Substitutions in an antibody Fv modelled against the ASC-1 transcription coactivator

The site on the ASC-1 transcription coactivator posed a problem of polar recognition. Its loops presented the charged run D29, R30 and D31, together with T2, Q33, Y66 and N67, and its strands contributed the acidic E5 and D36. A binder that covers such groups must compensate for the water it displaces with well-placed hydrogen bonds and suitable charges. All structures and binding effects described here were predicted by computation, and none was measured in an experiment.

Target sequence: MTIHEIKLDRKWFDRVANGTKRVEIRRADRDYQIGDQLVMREYEITILADRYTEREVTVDVTHVLYNVPGLSADYVALSISNPRVDEPGESATTEGDSQ

Starting Fv: VH: QVQLVQSGAEVKKPGASVKVSCKAFGYTFTKHNIHWVRQAPGQGLEWVGWIVIKAGVTNYAQKFQGRVTMTRDTSISTAYMELSRLRSDDTAVYYCARRSNSSTALAIWGQGTMVTVSS VL: DIQMTQSPSSVSASVGDRVTIACRASESIFSLLNWYQQRPGKAPQLLIYAASTLQSGVPSRFSGSGSGTDFTLTINSLQPEDFATYYCQQSLQTPWTFGGGTKLEIK

Predicted starting complex, target first:
């Protein structure tokens, strides 16, 4: 199982995590393939520094589309599904049992 | 068996161009992309770029931008790398390579093509 | 671009020794670090991907560790066939970059 670790802007995290954002548009700077996973690490941009938070979401890549009309040729559209949220350092039994 | 087979050694003069081929066997050519990596004699590995086989989209290391062109012919399952305005420091073995399904690492390599640039 | 710094550039060791090779990335690459072995006159061969996962068919005397910026390759109980040059490589983003290599020479 091939994993790509990428930054996810904090403003999009919840929409990816709840499944409403189902497309990821990025520069084609990785060798993406159908069946790969994205580990999307929430990333926060502040005046002083850019920082990772503690949150991440993992998704499956279900389609890879190049040459999208209206995007430059060096961009790719990735269809994503099956979001799975993990918070590093959290006990899975504590959070998972309440749901 | 998945295999990449490259064209034979080339000797070129400075200022010329070279085109190296990489023929794919044992898999659906359009489902995997091809990377090119070079190695000068006695030196380390240097990534040249890659081509998205299905779409023809390319990404080149900045050092080669403007001198390298990567193409493919899907009808014969062959990728190409052409390097122009050759100079002596382009003398190297040029490899094509492909990732596996299980990692982004380059698991499958061609045998290499020696390109010698001399006057 | 992500620079990969590899050390040492060469090492001499005896059969049976433990050898450790270091690789440092100029920025975090998470666990997207690969190790290759190259014997003289041959194409590189993948040893380890995702920092610590052995490629199929690689002997268990090879191991990898690290995440973020600092990574190591360890060869336990060095064998004669391990005489080669070893390269680390990041596959986080283009341009993909390699370390400068470590030549392992057997005394």
């Amino acid at each position: 199982m091939t994993i790509h670790e990428i930054k996810l802007d904090r403003k999009w995290f919840d929409r990816v995590a709840n499944g409403t954002k189902r497309v990821e548009i990025r520069r084609a700077d990785r060798d993406y393939q159908i069946g790969d996973q994205l580990v999307m690490r929430e990333y926060e941009i502040t005046i002083l520094a850019d920082r990772y938070t503690e949150r991440e979401v993992t998704v499956d890549v279900t389609h890879v589309l190049y040459n999208v009309p209206g995007l430059s040729a060096d961009y790719v559209a990735l269809s994503i599904s099956n979001p799975r949220v993990d918070e590093p350092g959290e006990s899975a039994t504590t959070e998972g049992d309440s749901q | 068996q998945v295999q990449l087979v490259q064209s034979g050694a080339e000797v070129k003069k400075p200022g010329a161009s070279v085109k190296v081929s990489c023929k794919a066997f044992g898999y659906t050519f359009t489902k995997h992309n091809i990377h090119w990596v070079r190695q000068a004699p006695g030196q380390g590995l240097e990534w040249v770029g890659w081509i998205v086989i299905k779409a023809g989209v390319t990404n080149y290391a900045q050092k080669f931008q403007g001198r390298v062109t990567m193409t493919r012919d899907t009808s014969i399952s062959t990728a190409y790398m052409e390097l122009s305005r050759l100079r002596s420091d382009d003398t190297a073995v040029y490899y094509c390579a492909r990732r596996s399904n299980s990692s982004t690492a380059l698991a499958i390599w061609g045998q290499g093509t020696m390109v010698t640039v001399s006057s | 671009d992500i620079q990969m710094t590899q050390s040492p550039s060469s090492v001499s060791a005896s059969v049976g020794d433990r050898v450790t090779i270091a690789c440092r990335a100029s920025e975090s690459i998470f666990s997207l670090l690969n190790w290759y072995q190259q014997r003289p006159g041959k194409a590189p061969q993948l040893l380890i991907y995702a920092a610590s996962t052995l490629q199929s068919g690689v002997p268990s005397r090879f191991s990898g560790s690290g995440s973020g910026t600092d990574f190591t390759l360890t060869i336990n109980s060095l064998q004669p066939e391990d005489f080669a040059t070893y390269y680390c490589q990041q596959s986080l983003q283009t341009p993909w970059t390699f370390g400068g290599g470590t030549k392992l020479e057997i005394k």

Antibody residues are labelled heavy or light and numbered sequentially along each chain. In the starting model, heavy N33, H35, W50 and R99 and light W96 surrounded target D31. The heavy-chain loop CDR-H3 ran along target T2, CDR-H2 lay against target Y66, and the light-chain loop CDR-L3 met target D29 and R30. Each mutant was compared with the parent sequence, meaning the best design at that point.

Heavy R99E, in CDR-H3, was predicted to diminish binding greatly. The arginine had formed a salt bridge with target D36, hydrogen-bonded to target T2 and the D31 backbone, and rested against target T2, D31 and Q33. The mutant could not be placed reliably on the target. Glutamate probably both removed these interactions and brought a repulsive charge close to the target aspartates.

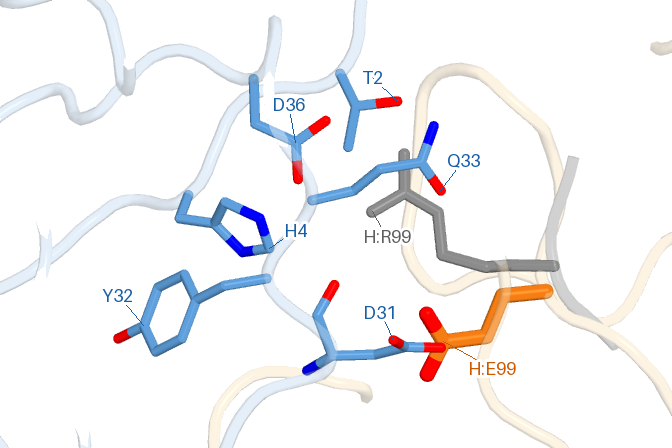
Heavy R99E is overlaid on the parent pose near target T2, D31, Q33 and D36, with the old side chain gray, the new one orange and target residues blue. Dashes in these pictures mark polar contacts in a single prediction; only those that persist from model to model count as bonds in the text.

With heavy W50Q, in CDR-H2, predicted affinity fell steeply. The tryptophan had lain against target R30 and D31, and no dependable binding geometry emerged for its replacement. Although glutamine can form hydrogen bonds, it lacks the broad, rigid face of an indole, which this polar patch appeared to need.

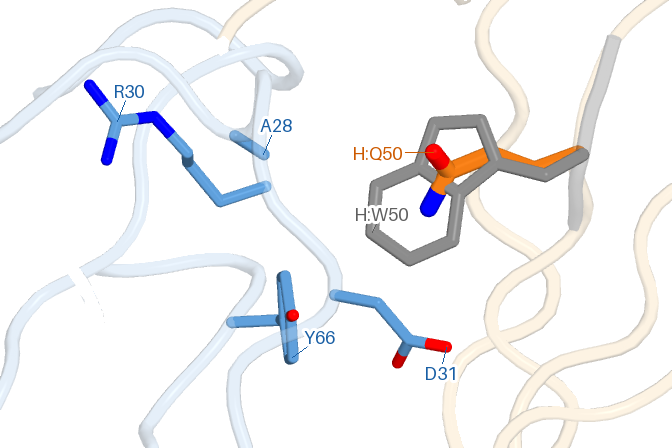
Heavy W50Q is superimposed on the parent pose beside target A28, R30, D31 and Y66.

The mutant combining heavy R99E with light Q93E was far inferior by the score. It replaced the arginine that paired with target D36 and a CDR-L3 glutamine that only grazed target D29 and R30, and its position on the target was uncertain. Since heavy R99E alone had caused a large loss, the result said little about the light-chain glutamate.

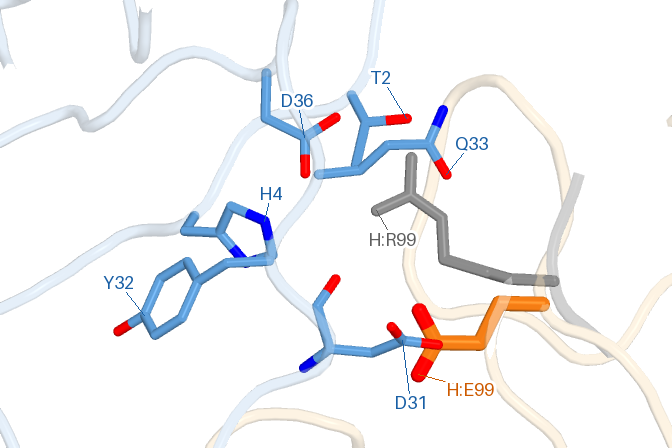
Heavy R99E is shown on the parent pose among target T2, H4, D31, Y32, Q33 and D36.

Heavy K31P, S100Y and S103P together lowered predicted affinity sharply. In the parent sequence, heavy K31 in CDR-H1 had marginal contact with target Q33, as heavy S100 did with target T2, while the heavy S103 backbone hydrogen-bonded to that threonine. The model gave no trustworthy complex. Proline restricts the backbone and lacks an amide hydrogen, and tyrosine adds bulk, so distorted loops were plausible, although no single substitution could be blamed.

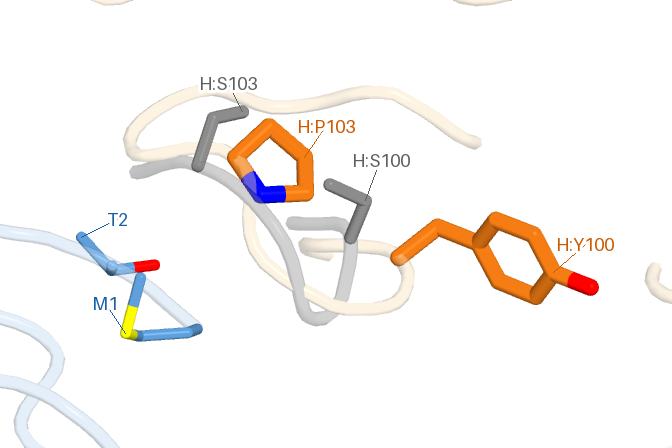
Heavy S103P and S100Y are shown with target M1 and T2.

Heavy N33D, V52Y and S102N were jointly predicted to diminish binding by a wide margin. The original residues had supplied, respectively, a hydrogen bond to target D31, packing against target Y66 and a backbone hydrogen bond to target T2. The new contacts could not be assigned with confidence. An aspartate beside target D31 may have been repelled, and a tyrosine may have crowded target Y66, but neither was tested alone.

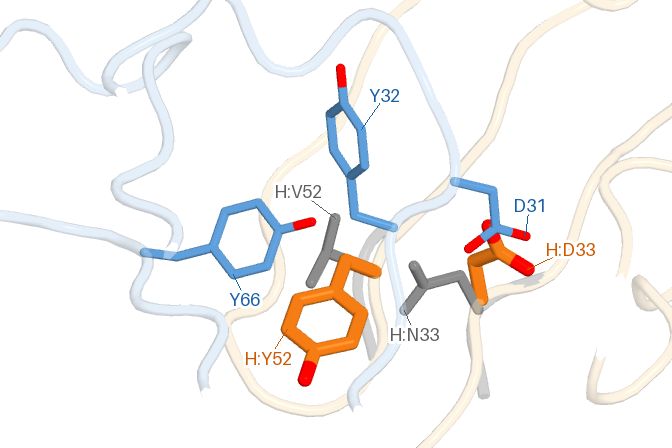
Heavy V52Y and N33D are overlaid on the parent pose near target D31, Y32 and Y66.

Light Q93Y left predicted affinity essentially unchanged. The tyrosine settled against target D29, which the glutamine had scarcely reached, but neighbouring light L92 lost its packing against target R30. The gain and the loss may have cancelled, and the starting Fv remained the parent sequence.

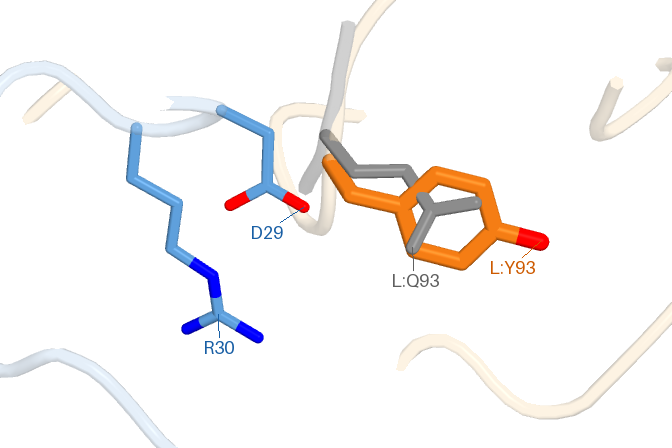
Light Q93Y is shown beside target D29 and R30.

Heavy S103L, in CDR-H3, proved greatly inferior by the score. The serine had hydrogen-bonded to target T2 through its backbone, an interaction that leucine could in principle retain, yet the mutant had no well-defined bound arrangement. That contact alone therefore did not explain the loss. The loop may have needed a small or polar residue here to hold its shape.

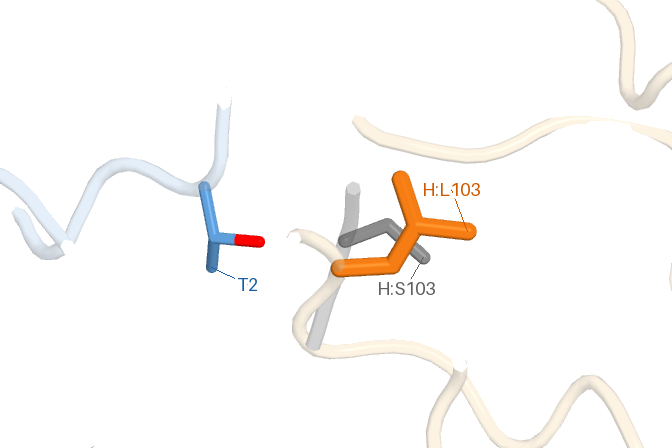
Heavy S103L is superimposed on the parent pose next to target T2.

Predicted affinity fell far below that of the parent sequence with heavy R99Q. Glutamine kept a capacity for hydrogen bonding but could not form the salt bridge with target D36, and no reliable complex was obtained. Because a neutral residue also fared badly, repulsion was unlikely to be the whole explanation for heavy R99E. The positive charge and reach of arginine both plausibly mattered.

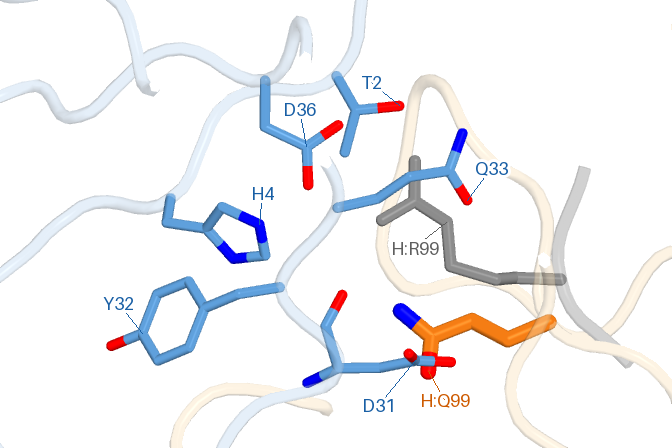
Heavy R99Q is laid over the parent pose with target T2, D31, Q33 and D36.

Light Q93H was predicted to boost binding and was carried forward. Where glutamine had only brushed target D29 and R30, histidine packed against D29. Tyrosine had done the same, but histidine did so without costing light L92 its contact with target R30. A smaller ring, able to donate a hydrogen bond to a carboxylate, appeared to suit this position better.

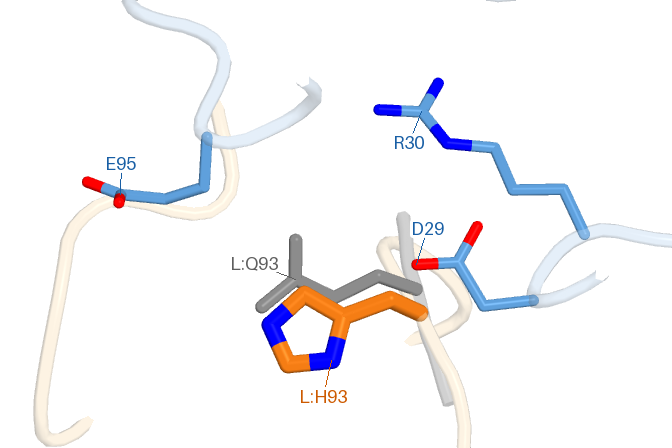
Light Q93H is shown with target D29, R30 and E95.

On this new parent sequence, heavy R99Q and N101T with light L32D produced a large fall in predicted affinity. Besides the arginine that paired with target D36, the substitutions affected heavy N101, whose backbone bonded to target T2, and light L32, which lay at the fringe of target I3, E5 and R30. The binding mode was unresolved. Heavy R99Q was probably sufficient to explain the fall, leaving the other effects unknown.

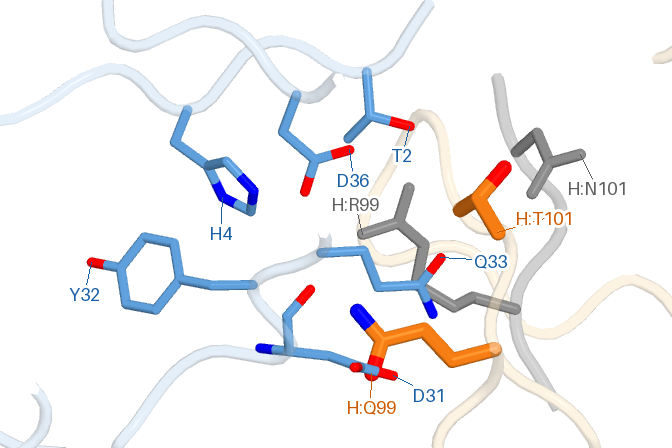
Heavy R99Q and N101T are overlaid on the parent pose near target T2, D31, Q33 and D36.

A mutant carrying heavy N59V, heavy N101W and light L92R was inferior by the score. Heavy N59 had hydrogen-bonded to the target A28 backbone, and the heavy N101 backbone to target T2. Light L92 had met target R30 through both packing and a backbone hydrogen bond. Valine has no polar side-chain group, and arginine might repel target R30, but without a dependable structure or single mutants these explanations remained tentative.

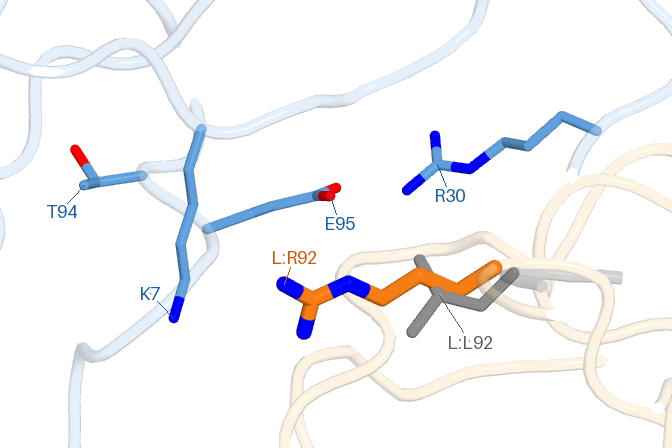
Light L92R is shown with target K7, R30, T94 and E95.

Pairing heavy R99Y with light F30K was predicted to diminish binding severely. Light F30, in CDR-L1, had rested on target E5, R41 and Y52, while heavy R99 had linked target T2, D31 and D36. The model did not settle on a convincing complex. Tyrosine, like glutamine, could not supply the salt bridge, which offered a likely explanation, although a contribution from the lysine could not be excluded.

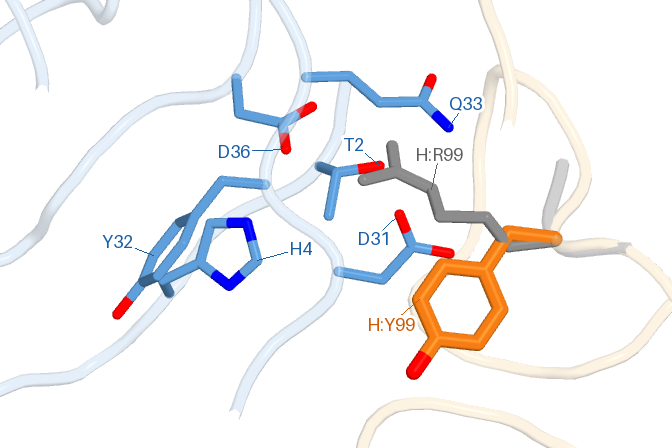
Heavy R99Y is superimposed on the parent pose among target T2, D31, Q33 and D36.

With heavy K54I, light F30T and light L32N, predicted affinity rose, and all three entered the parent sequence. Heavy position 54, in CDR-H2, had no persistent target contact before or after. Light T30 kept only a glancing contact with target E5 in place of the phenylalanine's packing, and light N32 lost the leucine's marginal contacts. Elsewhere, heavy N101 gained a hydrogen bond to target Q33, while heavy N59 lost its bond to the target A28 backbone. These changes did not clearly explain the improvement, but they suggested that aromatic packing from CDR-L1 was dispensable in this combination.

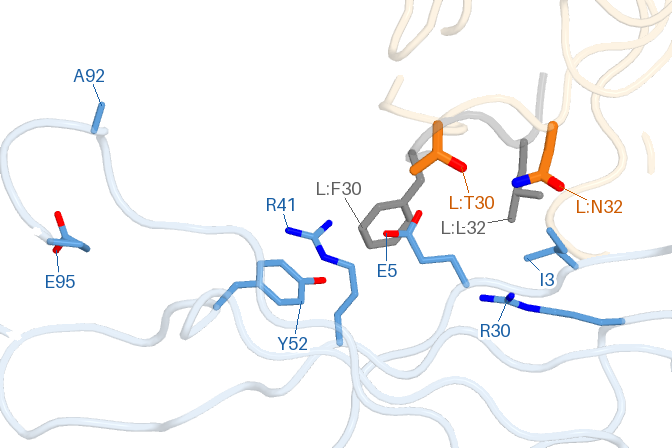
Light F30T and L32N are shown near target I3, E5, R30, R41 and Y52.

Heavy R99Y and S102F combined with light T30K gave a mutant that was far inferior by the score. The heavy S102 backbone had bonded to target T2, and light T30 had made little contact with target E5. No credible placement was found for the mutant. Loss of the salt bridge from heavy R99 to target D36 was again a likely cause, perhaps compounded by a bulky phenylalanine in CDR-H3.

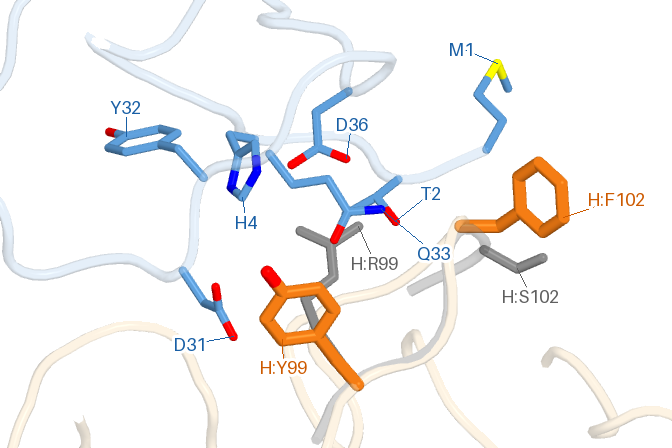
Heavy R99Y and S102F are laid over the parent pose with target M1, T2, D31, Q33 and D36.

Heavy I53P and V57N, both in CDR-H2, were together superior by the score and were retained. The asparagine preserved the valine's packing against target Y66 and added a hydrogen bond to target N67, although light L92 lost its backbone bond to target R30. Neither residue at heavy position 53 contacted the target consistently. The new amide bond partner may have helped, and proline may have stiffened the loop, but their contributions were not separated.

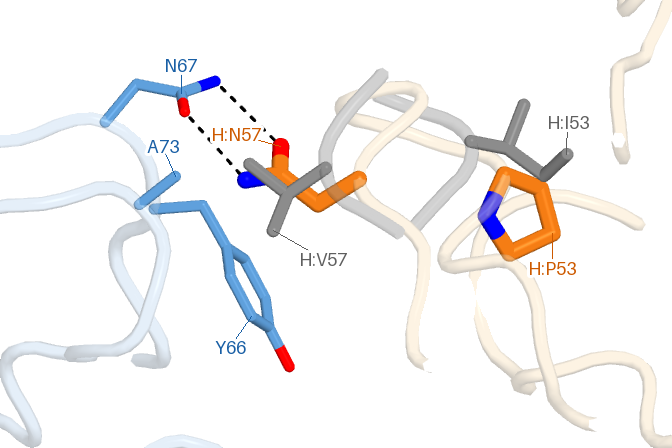
Heavy V57N and I53P are shown with target Y66, N67 and A73.

This mutant was the best design overall, carrying heavy I53P, K54I and V57N and light F30T, L32N and Q93H. Its predicted affinity was far above that of the starting Fv, and its interface was modelled with moderate confidence. In the final model, light H93 also hydrogen-bonded to target D29, and the bond from heavy N59 to the target A28 backbone was present again.

Final Fv: VH: QVQLVQSGAEVKKPGASVKVSCKAFGYTFTKHNIHWVRQAPGQGLEWVGWIVPIAGNTNYAQKFQGRVTMTRDTSISTAYMELSRLRSDDTAVYYCARRSNSSTALAIWGQGTMVTVSS VL: DIQMTQSPSSVSASVGDRVTIACRASESITSNLNWYQQRPGKAPQLLIYAASTLQSGVPSRFSGSGSGTDFTLTINSLQPEDFATYYCQQSLHTPWTFGGGTKLEIK

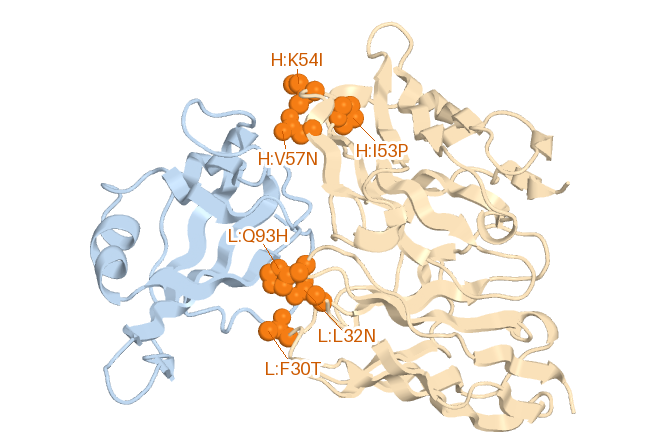
The whole final complex is shown with the target pale blue, the binder pale orange and the side chains that differ from the start as orange spheres.

Taken together, the predictions favored an interface built around target D31 and D36. Single substitutions gave the clearest support for arginine at heavy 99, a broad aromatic side chain at heavy 50 and a small residue such as serine at heavy 103. The modelled contacts also pointed to hydrogen-bonding side chains at heavy 32, 33 and 35, tryptophan at light 96, and backbone bonds from CDR-H3 to target T2 and from light T94 to target D29. Around this core, the predictions favored histidine at light 93 and, in combination with other substitutions, asparagine at heavy 57 and small polar residues at light 30 and 32. They disfavored every tested replacement of heavy R99, removal of the heavy W50 ring, and mutants with added bulk or proline along heavy 100 to 103. Less directly, they argued against placing like charges beside target D31 or R30.